Q: The target is corrinoid adenosyltransferase from the Microgenomates group: MSIYTRTGDNGTTSLFGGKRVLKSDLLVETYGIIDELSSFLGLLIFYIKNKSDKKDVTAIQKDLYLIMGNLAGARTNLNPLDKRIAQFEKEIDLLENQLPPLSQFVLPQGSIVSIYAHICRTICRRAERNFVRYYNSQKSKQKNFKSILSYFNRLSDYLYIKARQYNKNKKEEMRV

The starting nanobody, numbered sequentially, is: EVQLVESGGGLVQAGGSLRLSCVASGIALGGQALAWYRQPPGNERDWVATILLRFKFPADSVKGRFTVSRDNAKNTLYLQMNSLEPEDTATYYCWDLVHDIWGQGTLVTVSS

Folding the sequences together gives this model.
């Protein structure tokens, strides 16, 4: 029987204290979901026709790589996140002024590119939820964690409004 | 028992190359966040490079010269160090983020 499965609690290692093991699982799960999001953003990029939008989504993938590295202890530069959040907010505001206001719930249907944007949105929300769980498990908070939380929150809003935009040019959104 | 054991350190002249190995036992390294750190004589331990999934993150001071890699079949983390400078003299440690386990270190000395 491996000592690894039995110990971590006997004074020479504290790796298997309940709190540390749970924290490690949350961290691994979080960057795994971020990698999944990046992969689906790659699929979204494949269906995007607008070159500027392709560049914007590629930049998101690069931001996600920096976040994953940072969570894993690499000293990646996260300064661009605040600028990206501001860019998301400007694009959301612009598109909200151009799209019909919603008074009803919108089903995630329509063009293929809109559907993949919605898929990415839901994965982004799952990444955020898992990051919050990880963040709350930390006794010592890293100073950049608030920027990461805001980034995921705003990214999901951005993907939502882009999904709406992608339906405007083809077919109307399905409302409930 | 979970252990990380570094090897491949030694004396090398400036401009030379070394490949460090970190062999794990008691765990599988695939999919884990793994890193190299170094401690120069009389100084704090400093981050060198991290590998996470397929992504590699070198510190700015070693970017272009050092490459971290992993061989899952051999359960081994590598650090390929090229164009070594005297400032690279340090004890090099591998670290497993998930298990928070350090190796014992391997000394690299770069002479001018």
């Amino acid at each position: 029987m491996s000592i690894y499965t039995r110990t971590g609690d006997n004074g020479t290692t504290s790796l298997f204290g309940g709190k540390r093991v749970l924290k490690s699982d949350l961290l691994v799960e979080t960057y795994g979901i971020i990698d999944e999001l990046s992969s689906f953003l790659g699929l979204l990029i494949f269906y995007i026709k607008n070159k500027s939008d392709k560049k914007d989504v590629t930049a998101i993938q690069k931001d996600l790589y920096l976040i994953m590295g940072n969570l894993a202890g690499a000293r990646t530069n996260l300064n661009p996140l605040d600028k990206r959040i501001a860019q998301f907010e400007k694009e959301i505001d612009l598109l909200e002024n151009q799209l019909p206001p919603l008074s009803q719930f919108v089903l995630p249907q329509g063009s293929i590119v809109s559907i993949y944007a919605h898929i990415c949105r839901t994965i982004c929300r799952r990444a955020e939820r898992n990051f919050v769980r990880y963040y709350n498990s930390q006794k010592s908070k890293q100073k950049n964690f608030k920027s990461i939380l805001s980034y995921f929150n705003r990214l999901s809003d951005y993907l939502y409004i882009k999904a709406r935009q992608y339906n405007k040019n083809k077919k109307e959104e399905m409302r409930v | 028992e979970v252990q990380l054991v570094e090897s491949g350190g030694g004396l090398v002249q400036a401009g030379g190359s070394l490949r460090l190995s970190c062999v794990a036992s008691g765990i599988a390294l695939g999919g884990q966040a793994l890193a190299w750190y170094r401690q120069p004589p009389g100084n704090e331990r400093d981050w060198v490079a991290t590998i996470l999934l397929r992504f590699k993150f070198p510190a700015d001071s070693v970017k272009g010269r050092f490459t971290v890699s992993r061989d899952n079949a051999k359960n081994t983390l590598y650090l390929q160090m090229n164009s070594l400078e005297p400032e690279d003299t340090a004890t090099y440690y591998c670290w497993d983020l998930v298990h928070d386990i350090w190796g014992q270190g391997t000394l690299v000395t770069v002479s001018s």

A: All structures and binding changes discussed here are computed predictions, not experimental observations.

Q: Explain what the first round's binder replacements, L52->T, L97->V and V98->F, do to binding.

A: They are predicted to impair it severely, so the start remains the working design. Originally, binder L52 rests against target Y31, M68 and A72, binder L97 meets target L27 and A72, and the backbone of binder V98 hydrogen-bonds to target S24. The variant cannot be placed reliably, and no single replacement can be blamed.

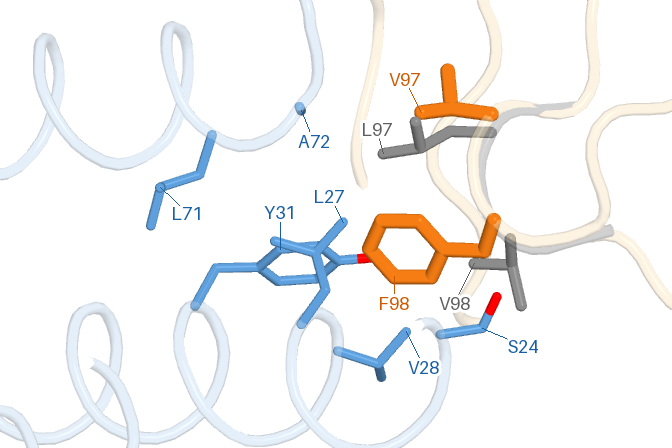
Binder V98->F and L97->V are laid onto the earlier pose near target S24, L27 and A72, with old side chains gray, new ones orange and target residues blue. These views use one predicted model apiece and draw its polar contacts as dashes; only those that persist from model to model count as bonds in the text.

Q: Any binding penalty from G26->D, L52->I and F55->Y?

A: Yes, a predicted penalty, so they are dropped. Binder G26 has no stable contact to lose, but L52 and F55 in CDR2 together cover target Y31, Y65, M68 and A72. Without a trustworthy pose for the variant, the cause stays open.

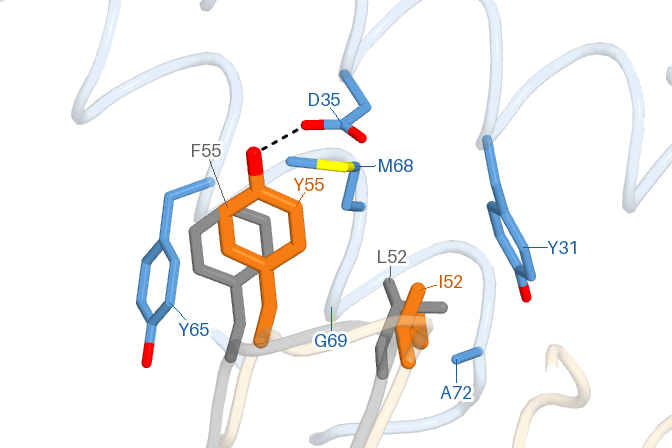
Binder L52->I and F55->Y appear with target Y31, D35, Y65 and M68.

Q: Would D100->L likely compromise the binder's hold?

A: Unlikely; the modelled hold stays about the same, and the working design stands. Neither side chain at this CDR3 position steadily touches the target. Binder G31 and L53 pick up contacts with target Y31, to no clear benefit.

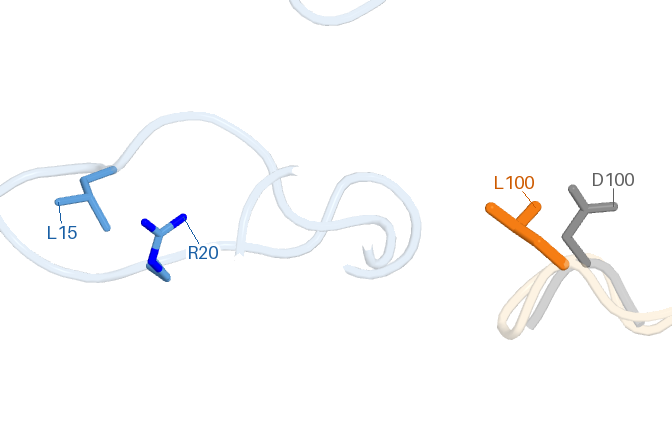
Binder D100->L is shown with target L15 and R20.

Q: Briefly: G26->N and binding?

A: Essentially no predicted effect, so glycine stays. Asparagine at this CDR1 position also makes no lasting contact. Elsewhere, binder G31 gains a backbone hydrogen bond to target Y31, and binder A33 and T50 settle against target A72.

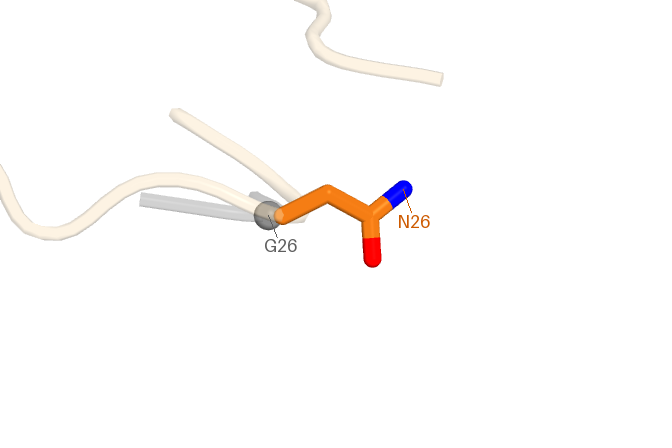
Binder G26->N is shown with no target residue close enough to draw.

Q: Where does the G26->V variant land relative to the working design?

A: Far below it in predicted binding, and it is discarded. No dependable pose emerges, although this position had no steady contact. Since asparagine is tolerated, valine's branching next to the backbone may distort CDR1.

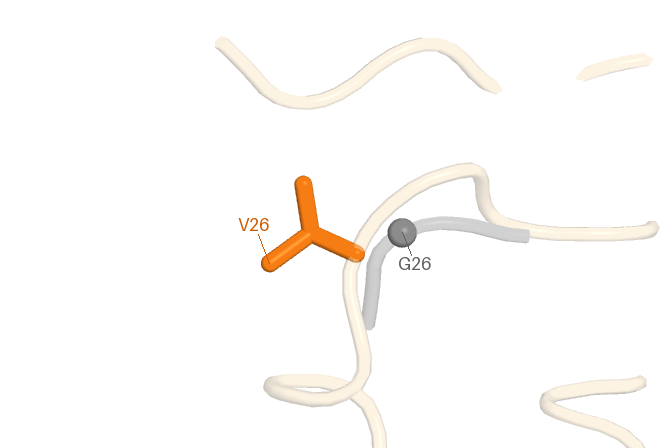
Binder G26->V appears without any nearby target residue.

Q: Would L52->V, L53->E and I101->F be expected to raise or lower binding?

A: Lower it sharply, most likely, so none is kept. Binder L53 lies against target D35, where glutamate could be repelled, and valine shortens binder L52 beside target M68. Binder I101 has no regular partner. With three changes and no reliable pose, these are only possible causes.

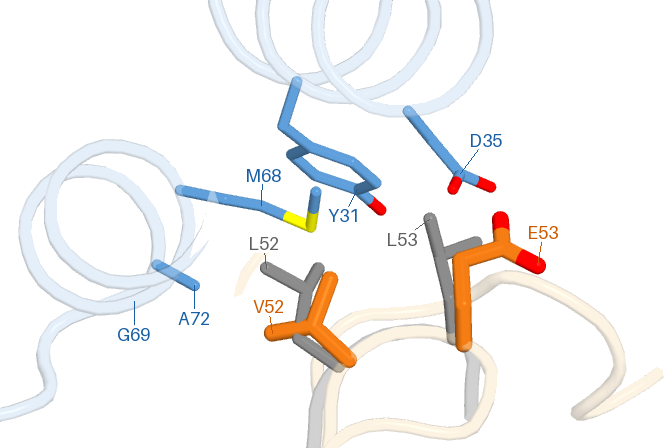
Binder L52->V and L53->E appear with target Y31, D35, M68 and A72.

Q: Explain what G31->N does to binding.

A: It enhances predicted binding and joins the working design. Binder G31 only grazes target Y31, the asparagine has no steady contact, and binder A33 loses its packing against that tyrosine. The contacts do not explain the gain.

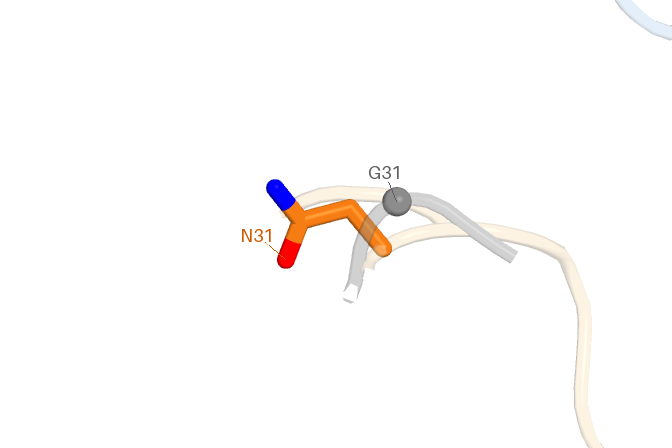
Binder G31->N is shown with no target residue in drawing range.

Q: Any binding penalty from F57->W?

A: Yes, a computed penalty, so phenylalanine stays. Binder F57 lies across target Y65, G69, A74 and T76. Tryptophan keeps those, reaches target M68 and hydrogen-bonds to the backbone of target Y65. These extra contacts leave the loss unexplained.

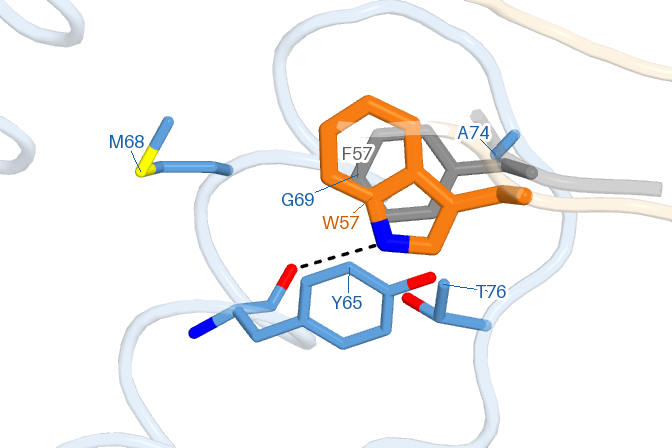
Binder F57->W appears among target Y65, M68, G69, A74 and T76.

Q: Would F55->S likely compromise the hold on the target?

A: Yes, the predicted hold weakens greatly, and serine is rejected. Binder F55 presses against target Y65 and M68, whereas the variant has no convincing pose. A small polar side chain probably cannot cover that hydrophobic patch.

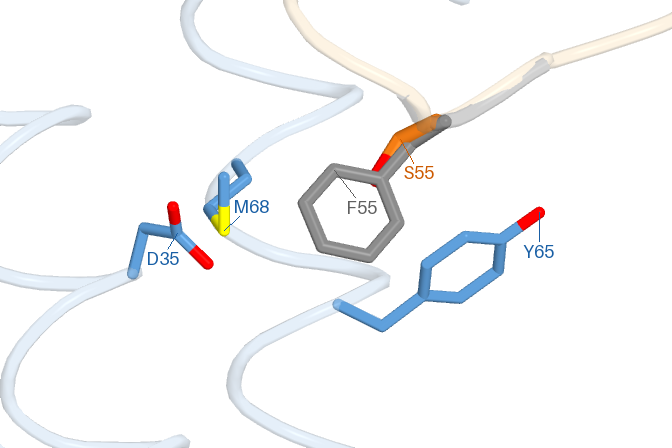
Binder F55->S is laid onto the earlier pose beside target D35, Y65 and M68.

Q: Briefly: L97->K and binding?

A: About the same in the prediction, so leucine remains. Lysine preserves this CDR3 residue's contacts with target L27 and A72 and adds target G73. The carbon stretch of its side chain plausibly stands in for leucine.

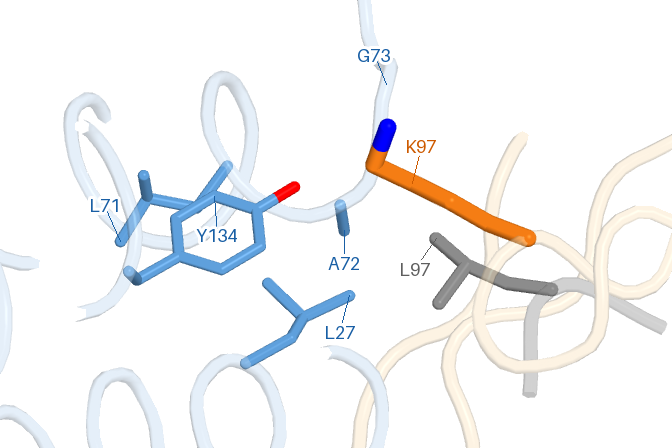
Binder L97->K appears with target L27, L71, A72, G73 and Y134.

Q: Where does F55->Y alone land relative to the working design?

A: Above it in predicted binding, and it is carried forward. The ring still covers target Y65 and M68, and now also touches and hydrogen-bonds to target D35. Binder Q32 gains contact with target Y31. Tyrosine seems to suit a hydrophobic patch with an acidic edge, a benefit that went unseen in the second round's combination.

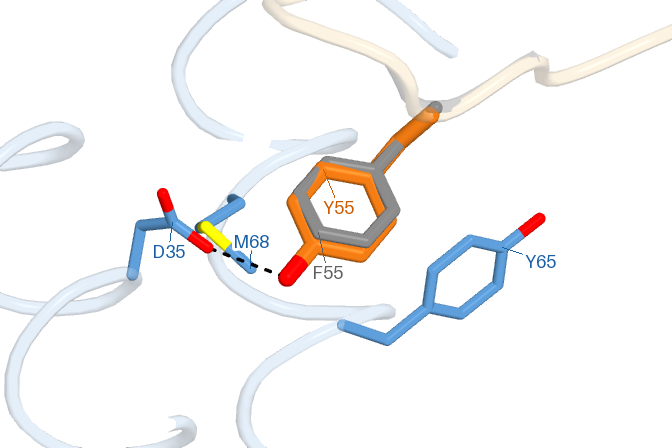
Binder F55->Y is shown with target D35, Y65 and M68.

Q: Would L53->D, Y55->F and F57->I be expected to raise or lower binding?

A: Lower it greatly, by prediction, so the working design is unchanged. The pose is uncertain, but reverting binder Y55 removes the hydroxyl that bonds to target D35, while binder D53 would put another acid near it. Binder position 57 also loses its ring against target Y65. Any of these could contribute.

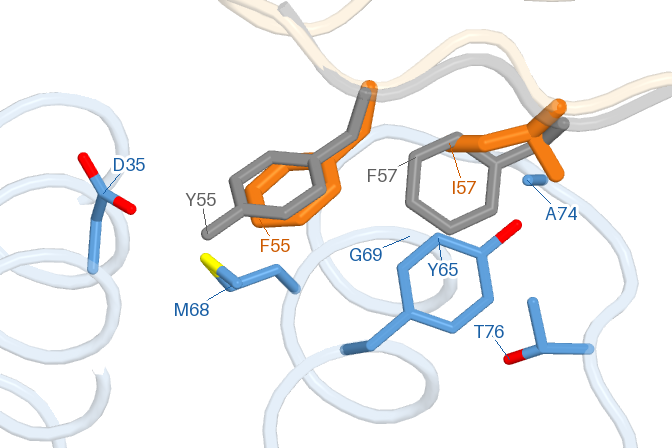
Binder Y55->F and F57->I are overlaid on the earlier pose near target D35, Y65, M68 and A74.

Q: Explain what L52->N, F57->G and V98->L do to binding.

A: They impair modelled binding heavily and are set aside. No reliable pose results. Glycine removes the ring spanning target Y65 and A74, and asparagine brings a polar group toward target M68, so lost hydrophobic packing is plausible. Binder V98 meets target S24 through its backbone, and its share is unknown.

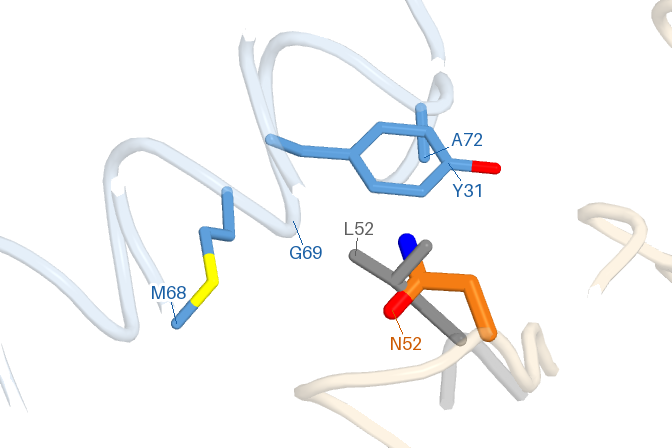
Binder L52->N is laid onto the earlier pose with target Y31, M68, G69 and A72.

Q: Any binding penalty from A33->S?

A: Yes, one is predicted, so alanine stays. Serine keeps the backbone hydrogen bond to target Y31 and adds a bond to the backbone of target A72, but binder Q32 loses its packing on target Y31. The new bond may not repay the cost of taking a hydroxyl out of water.

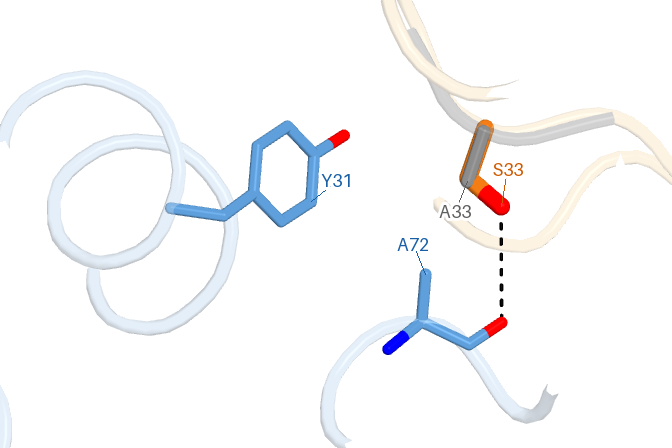
Binder A33->S appears with target Y31 and A72, the old binder laid onto the new pose.

Q: Would L52->I alone likely compromise the hold?

A: Yes, the computed hold is far weaker, and leucine is retained. Both isomers touch target Y31, M68 and A72, yet binder Q32 loses contact with target V28 and Y31. Leucine's exact shape may help seat the neighboring loop, which fits the poor showing of every combination that replaces it.

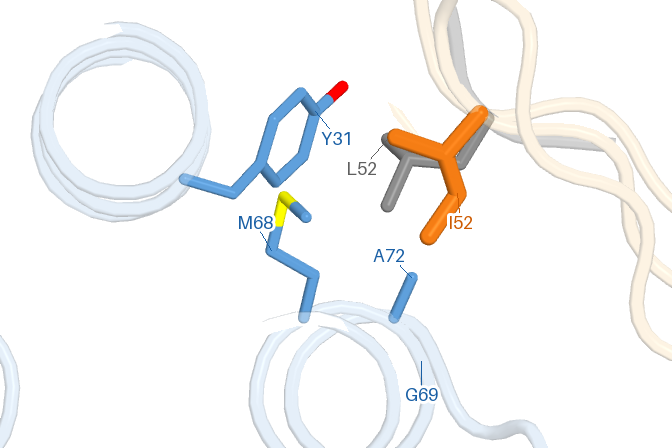
Binder L52->I is shown with target Y31, M68, G69 and A72.

Q: Briefly: L53->F, F57->W and L97->R, and binding?

A: Together they improve predicted binding, and all enter the working design. Binder F53 keeps leucine's contacts with target Y31 and D35 and adds target G32. Binder W57 adds target M68 and hydrogen bonds to both backbone and side chain of target Y65. Binder R97 still lies against target L27 and A72, while bonding to target Y134 and the backbone of target L71.

Elsewhere, binder A33 and T50 gain packing, and binder L52 loses target M68. No replacement earns the credit individually, especially as tryptophan alone fares worse in an earlier design.

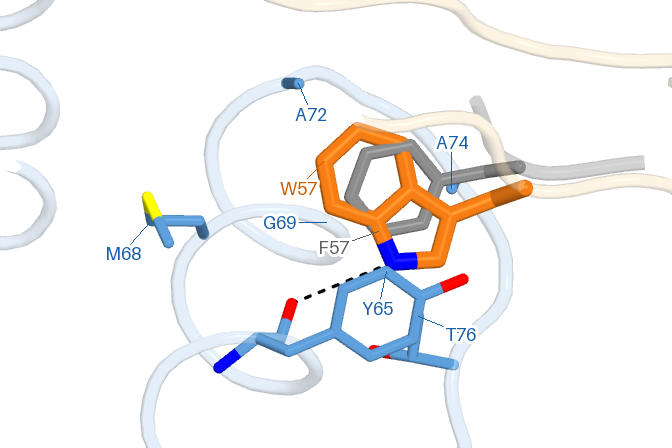
Binder F57->W appears with target Y65, M68, G69, A72, A74 and T76.

Q: Which design is best overall?

A: The one carrying G31->N, L53->F, F55->Y, F57->W and L97->R, predicted to bind far better than the start: EVQLVESGGGLVQAGGSLRLSCVASGIALGNQALAWYRQPPGNERDWVATILFRYKWPADSVKGRFTVSRDNAKNTLYLQMNSLEPEDTATYYCWDRVHDIWGQGTLVTVSS

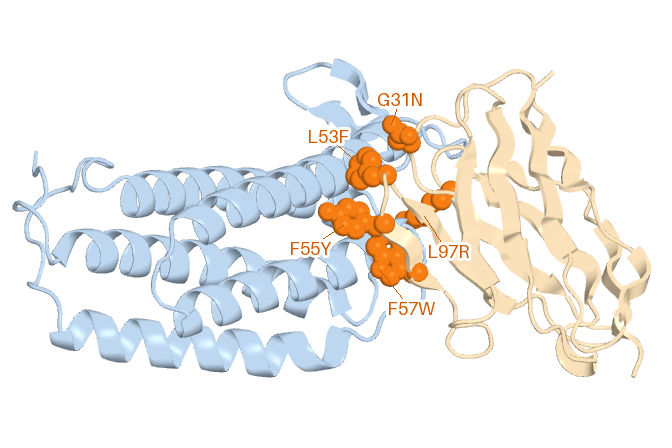
The whole final complex shows the target in pale blue, the binder in pale orange and side chains that differ from the start as orange spheres.

Q: What does this target want from a binder?

A: The predictions favor a hydrophobic, aromatic CDR2 against the target helices bearing Y31, D35, Y65 and M68. On the binder, that means leucine at 52 and tyrosine at 55, whose hydroxyl can reach target D35. Binder F53, W57 and R97 are favored as a set, with position 97 supplying a carbon chain along target L27 and A72.

Binder Q32 and a small A33 flank target Y31, and binder N31 helps for unclear reasons. In the framework, binder D46 forms a salt bridge with target R75 and binder W47 rests on the same loop, though neither is varied.

The predictions argue against binder valine at 26, isoleucine at 52 and serine at 33 or 55. Acids at 53 and nonaromatic residues at 57 also look unfavorable, but only on the evidence of combined replacements.